# Designing a minibinder for a Microbacterium LysM domain

The target was a LysM domain-containing protein from Microbacterium, possibly only one domain of it. Its binding site ran from helical Val73 and Asn74, through a loop including Ala75 to Arg78, Leu81 and Trp83, to a strand spanning Gly85 to Glu87 and the nearby Arg89.

Target sequence: MSESTKQTATADQAPAASTPAPKTATARQAPDPGAERPEGAPEPEPAHTVAKGETLEKIAEKLKTTPGELQRVNAIKRPELIWPGMELRLH

Starting binder, 88 residues: QLNFSAREQDVLRRALNYSFQEAVDRGDPELADALRVSKLRTRSPARALLRVLANPRRRRRLRRPVRRFYREPDPRAGRLYRRVAAAQ

Computed backbone of the complex, before any changes:
């Protein structure tokens, strides 16, 4: 009786990345006059305007989120189908 | 035709983004470009939709992408789309 023993490959949990996720991300700087945008217009919180050549991955990194979350929030099926001037929201 | 709340504007914004992607996927670059340009000309998703719907050919071709968005990601988009279309 010699049956090859079935080896159990322990499927590792993928990288249980303990991310250094800070709870408080930003200290708001109320006096930030550096924004060159027109300040007189109250507008909903735009998170990012796509620049020429920018990818959703780079934008996600800048906004400290994931490309998948940006796709979900902004209803983007294919991440490569973004265009310059497109406004993306985090939330 | 009316005030759209910020949440309603966000639903319309997402529906327009989805409709752009659908137009590209279907090989309709004229509709895709019209959607893209209308969104660049105004920050109001409802006004952007009105601009596209002013063209009856685009209005007809936009129906299907919006219906798919209504079915999959957000059912409120169909209701809001009809309110905008009725304002024409």
């Amino acid at each position: 009786m010699s049956e090859s023993t079935k080896q159990t490959a322990t499927a590792d949990q993928a990288p249980a990345a303990s991310t250094p996720a800070p709870k408080t991300a930003t200290a708001r700087q109320a006096p930030d006059p550096g924004a060159e945008r027109p300040e007189g217009a109250p507008e909903p919180e735009p998170a990012h305007t796509v620049a020429k050549g920018e990818t959703l991955e780079k934008i996600a990194e800048k906004l400290k989120t994931t490309p998948g979350e940006l796709q979900r929030v902004n209803a983007i099926k294919r991440p490569e189908l973004i265009w310059p001037g497109m406004e993306l929201r985090l939330h | 035709q009316l005030n759209f709340s910020a949440r309603e504007q966000d639903v319309l914004r997402r529906a327009l983004n989805y409709s752009f992607q659908e137009a590209v996927d279907r090989g309709d670059p004229e509709l895709a470009d019209a959607l893209r340009v209308s969104k660049l000309r105004t920050r109001s998703p409802a006004r952007a939709l009105l601009r596209v719907l002013a063209n009856p050919r685009r209005r007809r071709r936009l129906r299907r992408p919006v219906r798919r968005f209504y079915r999959e990601p957000d059912p409120r988009a169909g209701r809001l789309y009809r309110r905008v279309a009725a304002a024409q």

Nothing was measured: every structure was computed, and each edit's effect came from comparing predicted interfaces. Each design was built on, and judged against, the best one up to that point, called the current lead.

## Around the target's Lys77

Y18W, in the binder's first helix, was predicted to strengthen binding. Tyr18 had packed against the target's Lys77, and Trp18 did the same, perhaps covering more of the lysine's hydrocarbon stem with its larger ring. The pose also shifted, and binder Lys39 gained a salt bridge to target Glu87, so the benefit may not have been purely local. This design became the current lead.

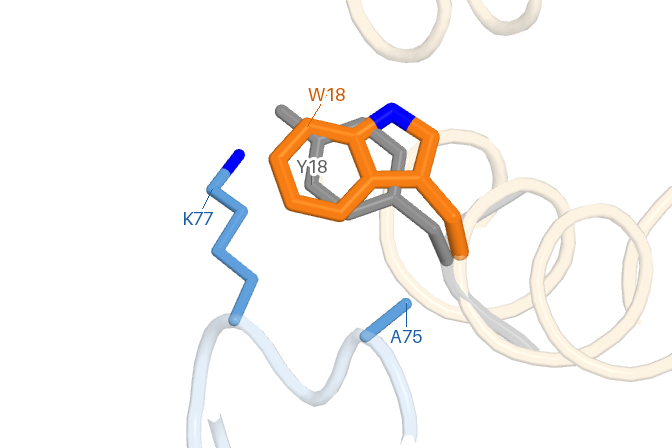
Y18W near target Ala75 and Lys77, with the old binder laid onto the new pose, the old side chain gray, the new one orange and target residues blue. Throughout, dashed lines are the polar contacts of just the one model drawn; a bond that most other predictions lack is treated as absent in the text.

E22D, one helical turn along, was computed to be unfavorable. Glu22 had formed a salt bridge with target Lys77, whereas Asp22 made no lasting contact, probably because it was one carbon too short. The binder moved and also lost the bridge from its Lys39 to Glu87. Glu22 stayed.

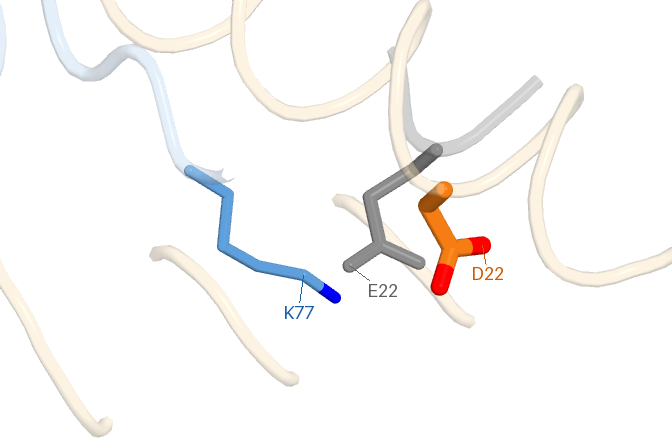
E22D beside target Lys77.

## The second helix at the target's strand

K39M was predicted to strengthen binding. Binder Lys39 had lain against the target's Trp83 and Glu87, with a hydrogen bond to the Gly85 backbone and the salt bridge to Glu87. Met39 kept only the Trp83 contact, which suits a flexible, nonpolar side chain. As the pose adjusted, binder Leu40 reached Trp83 and binder Gln21 gained a hydrogen bond to the target's Leu81 backbone. This fit apparently outweighed the lost polar contacts, and Y18W/K39M became the current lead.

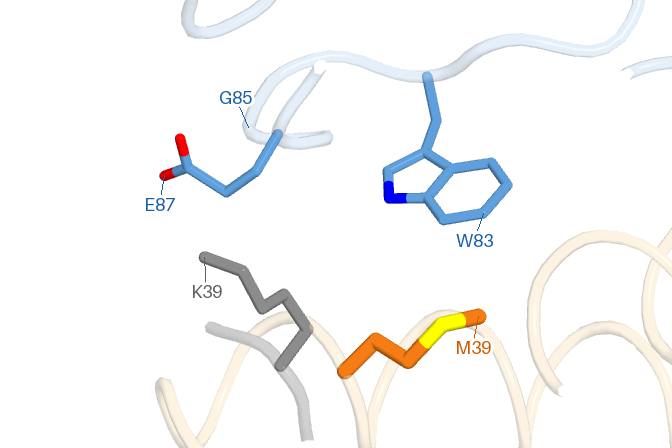
K39M with target Trp83, Gly85 and Glu87.

## The first helix along target residues 73 to 81

R14A was predicted to weaken binding greatly. Binder Arg14 had rested on the target's Asn74 and Ala75, while Ala14 only grazed these and Val73. The neighboring binder Arg13 also lost its hydrogen bond to Asn74. A methyl group was probably too small to cover this helix end, and the edit was dropped.

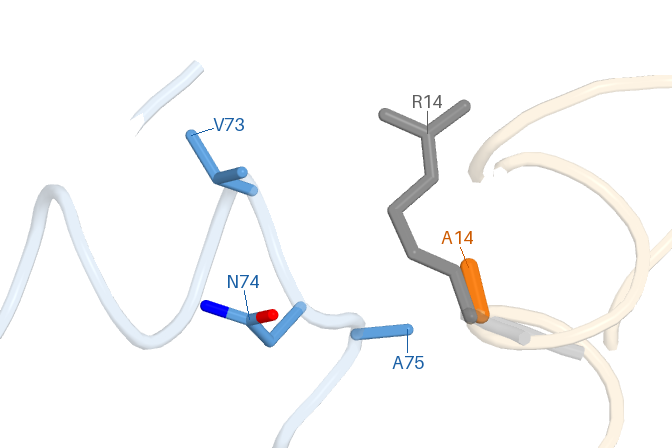
R14A with target Val73, Asn74 and Ala75.

Q21N left predicted binding about the same. Binder Gln21 had packed on the target's Ile76, Lys77 and Leu81 and hydrogen-bonded to the backbone at Lys77, Arg78 and Leu81. The shorter Asn21 retained the packing on Lys77 and Leu81 and the bond to Arg78, which seemed to be enough. The current lead kept Gln21.

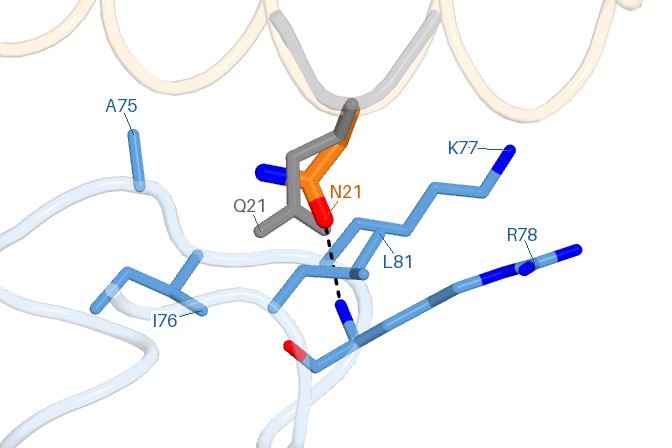
Q21N with target Ala75, Ile76, Lys77, Arg78 and Leu81.

R14F was computed to be unfavorable. Phe14 covered Asn74 and Ala75 as arginine had, and added target Val73, so lost contact did not explain the result. Taken with the larger penalty for alanine, this suggested that bulk helped, but that a flexible chain with a polar tip suited the site better than a rigid ring. Arg14 remained.

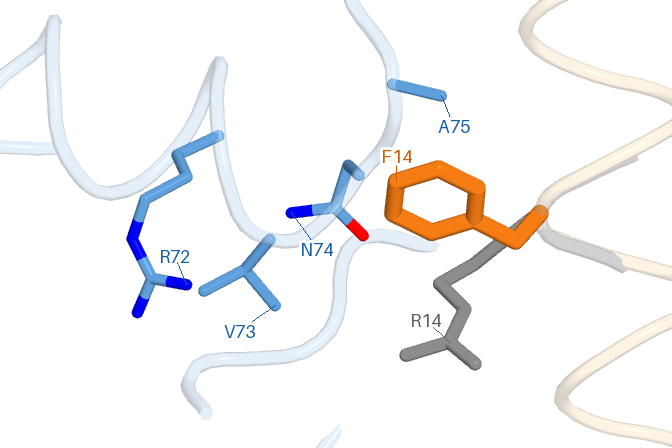
R14F with target Arg72, Val73, Asn74 and Ala75.

## The fourth helix and the loop after the second

P73Q, in the binder's fourth helix, was computed to be favorable. Neither Pro73 nor Gln73 held a steady contact with the target, so the interface offered no explanation. Replacing proline restores a backbone NH and frees the chain, which may have acted through the binder's own fold. The current lead became Y18W/K39M/P73Q.

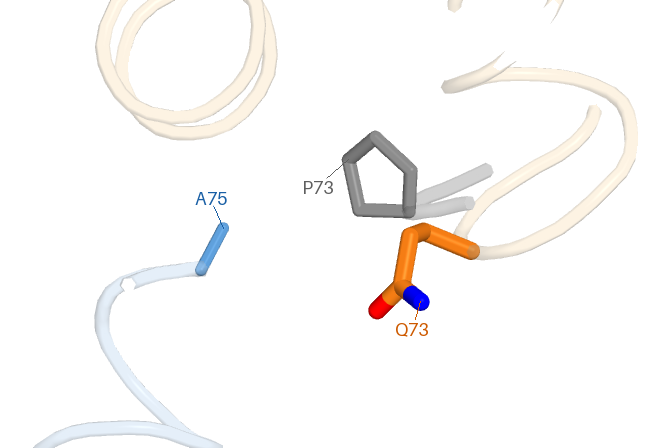
Binder edit P73Q, shown with target Ala75.

With R43K, predicted binding was essentially unchanged. In the current lead, Arg43 reached from a binder loop to form a salt bridge with target Glu87, and Lys43 preserved it. Either positive group appeared to serve, and the edit was not carried forward.

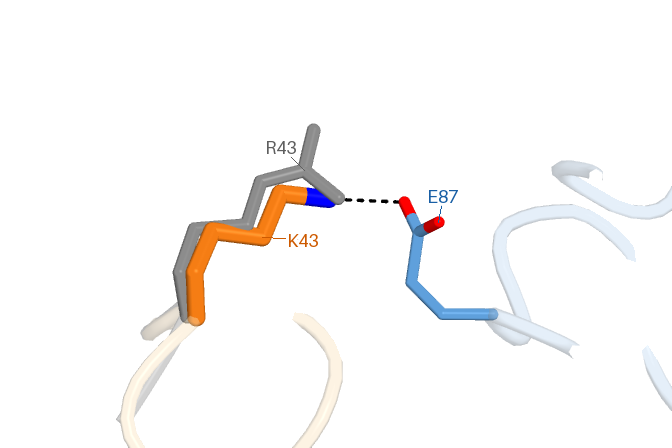
R43K beside target Glu87.

## The target's Trp83, Glu87 and Arg89

R36F, in the binder's second helix, was predicted to weaken binding sharply. Arg36 had packed on target Trp83, and so did Phe36, leaving no missing contact to account for the drop. Arginine can lay its flat, charged tip over an aromatic ring in a cation–π interaction, which phenylalanine could not have reproduced. The edit was discarded.

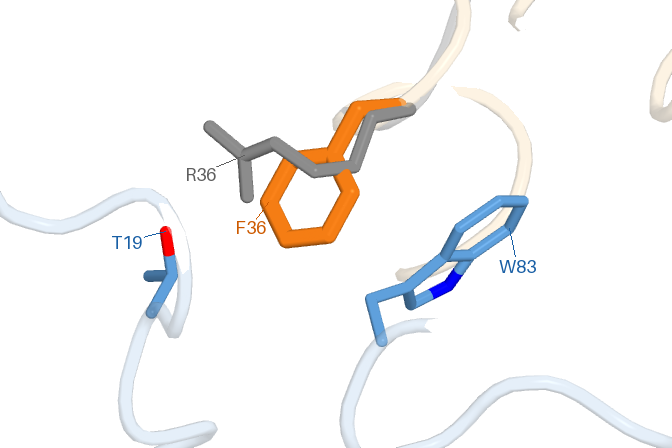
R36F with target Thr19 and Trp83.

R36H was computed to be strongly unfavorable. His36 still touched Trp83, but binder Leu40 lost target Gly85, while binder Arg13 gained a hydrogen bond to the Glu87 backbone. Histidine is shorter than arginine and mostly neutral, so reach or charge may have been lacking. The current lead stood.

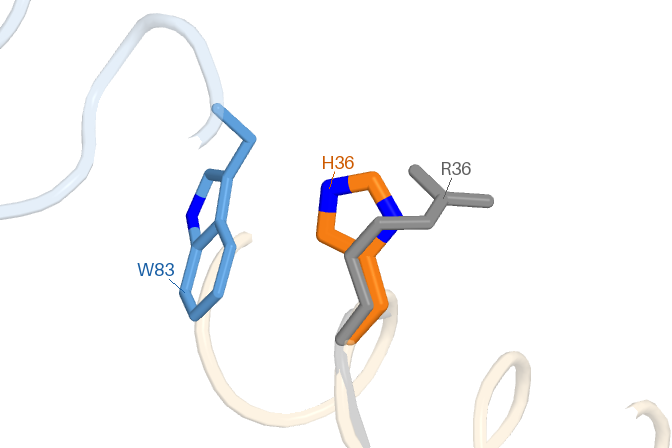
R36H beside target Trp83.

R13K, in the first helix, was predicted to weaken binding. Binder Arg13 had hydrogen-bonded to target Asn74 and packed on Arg89, despite their like charges. In a shifted pose, Lys13 instead lay against Glu87 and bonded to its backbone. Positive charge alone seemed unable to replace arginine's broad hydrogen-bonding group, and Arg13 was retained.

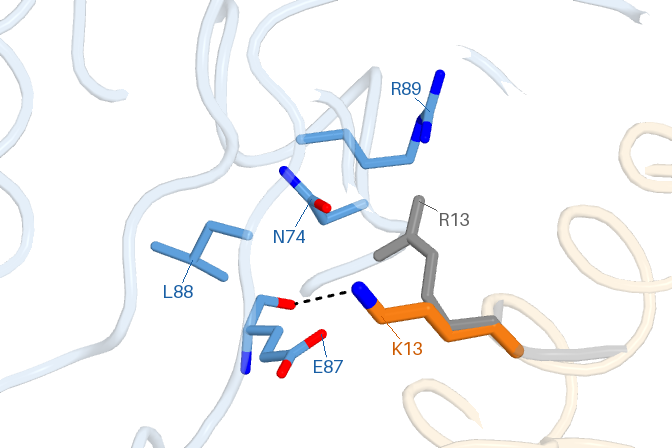
R13K with target Asn74, Glu87, Leu88 and Arg89.

For R36L, the computed effect was highly unfavorable. Leu36 packed on Trp83 just as Arg36 had, so the contacts again gave no reason. Aromatic, polar and aliphatic replacements had all fared badly, pointing to arginine's length, its charge or both. The current lead kept Arg36.

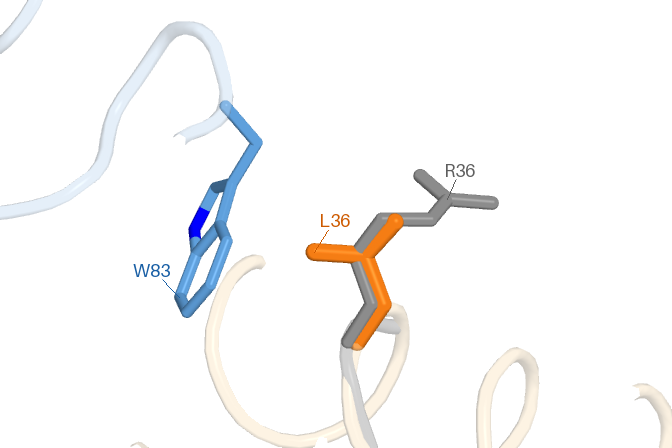
R36L beside target Trp83.

F20V was computed to be unfavorable. Binder Phe20 had met Trp83 from the first helix, and Val20 still reached it. However, binder Val24 and Gln21 lost their packing and hydrogen bond, respectively, to target Leu81, and binder Leu40 lost Trp83. The large ring probably helped seat the surrounding side chains. The edit was set aside.

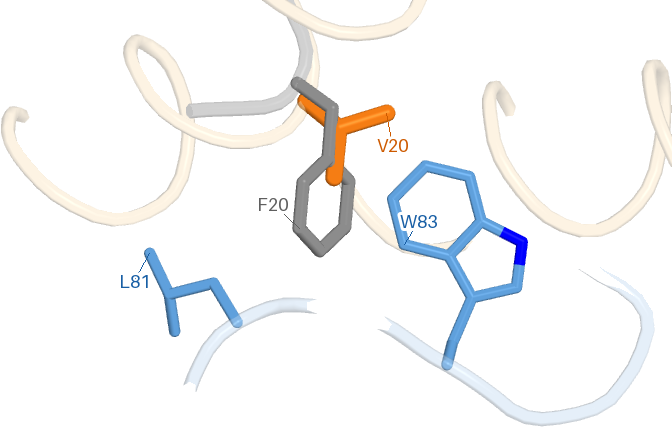
F20V with target Leu81 and Trp83.

R13L was predicted to weaken binding. Leu13 removed the like-charge pairing with target Arg89, but only brushed that residue and Glu87, and could not hydrogen-bond to Asn74. Binder Arg14 gained a bond to the target's Val73 backbone, evidently too little to compensate. Both lysine and leucine had given up the Asn74 bond and the Arg89 packing, a plausible common cause. Arg13 stayed.

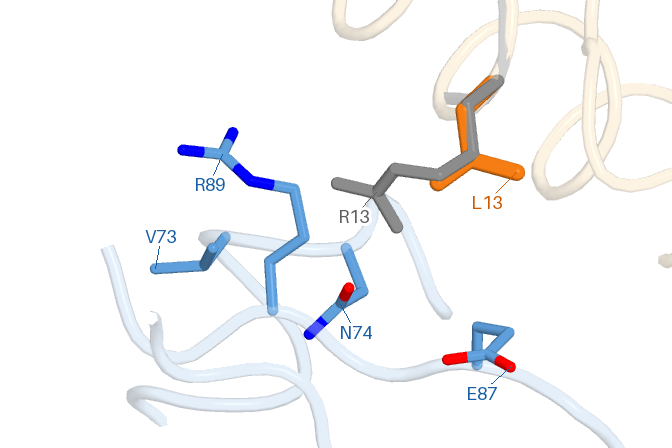
R13L with target Val73, Asn74, Glu87 and Arg89.

L40F, in the second helix, was computed to be unfavorable. Binder Leu40 had touched both Trp83 and Gly85 on the target, whereas Phe40 touched only Gly85, and binder Gln21 lost its bond to the Leu81 backbone. The ring may have been too bulky to settle beside Trp83. The edit was not kept.

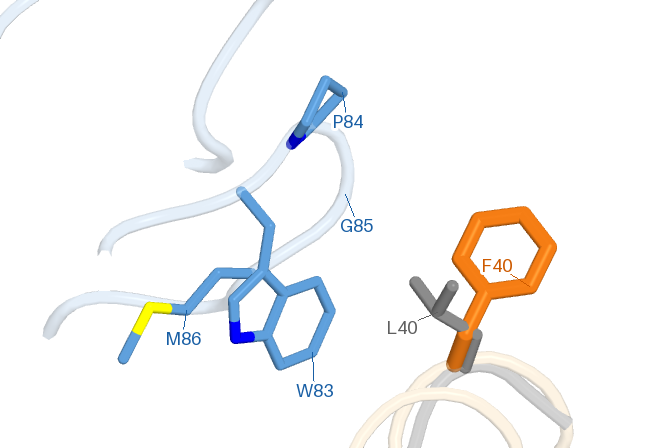
L40F with target Trp83, Pro84, Gly85 and Met86.

## The two ends of the first helix

A6L made no appreciable difference to predicted binding. Neither Ala6 nor Leu6 in the binder had a persistent contact with the target, so the added hydrophobic surface presumably went unused. The current lead was unchanged.

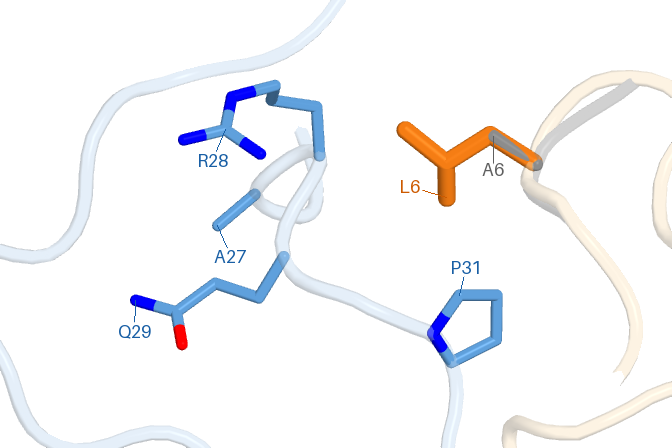
A6L with target Ala27, Arg28, Gln29 and Pro31.

D25V was computed to be roughly neutral. Binder Asp25 had formed salt bridges with the target's Lys77 and Arg78, and Val25 traded both for packing on Arg78. Water competes for exposed charges, so the bridges may have been worth no more than this nonpolar contact. Asp25 was retained.

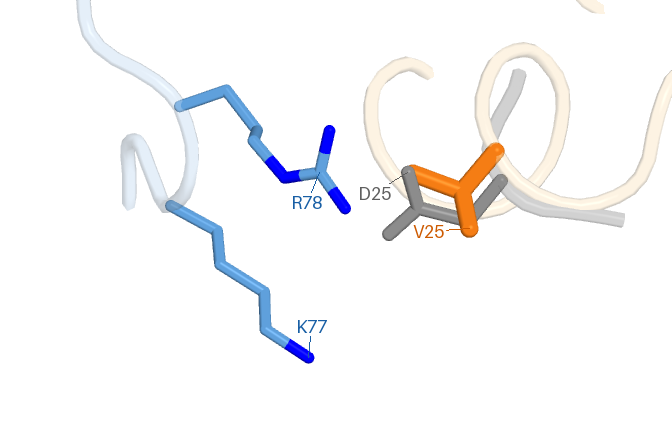
D25V with target Lys77 and Arg78.

## What this target wants from a binder

The best design overall was Y18W/K39M/P73Q. It was predicted to bind far more strongly than the start, with a confidently modelled interface.

Final binder: QLNFSAREQDVLRRALNWSFQEAVDRGDPELADALRVSMLRTRSPARALLRVLANPRRRRRLRRPVRRFYREQDPRAGRLYRRVAAAQ

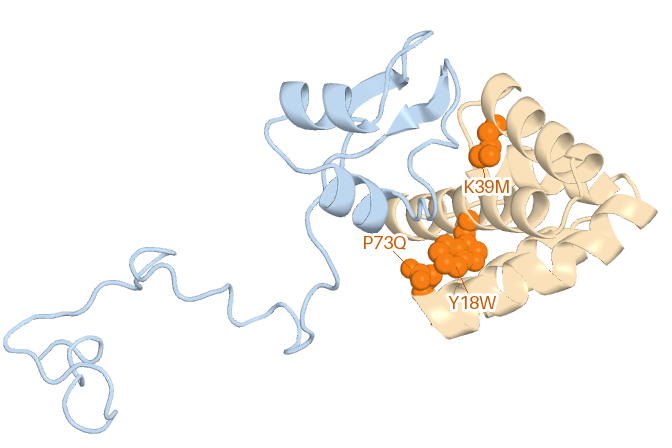
The final complex, with the target pale blue, the binder pale orange and the side chains that differ from the start as orange spheres.

The predictions favored surrounding the target's Trp83 with binder Phe20, Arg36, Met39 and Leu40: a large ring, a long positive side chain and two well-fitted nonpolar ones. At the target's Asn74 and Ala75, they favored arginine at binder positions 13 and 14, the first for hydrogen bonding and the second for flexible bulk. At target Lys77, they preferred tryptophan to tyrosine at position 18, and the reach of glutamate at 22. Away from the interface, glutamine was preferred to proline at binder position 73.

There was more latitude at binder positions 21 (either amide), 43 (either positive residue), 25 (aspartate or valine) and 6 (alanine or leucine). Binder Asp10, paired with target Arg89, and Asn17, bonded to the Asn74 backbone, also sat in the interface but went untested.

The predictions argued most strongly against replacing Arg36 or cutting Arg14 down to alanine. They also disfavored replacing Arg13, shrinking Phe20 or Glu22, and placing phenylalanine at 14 or 40.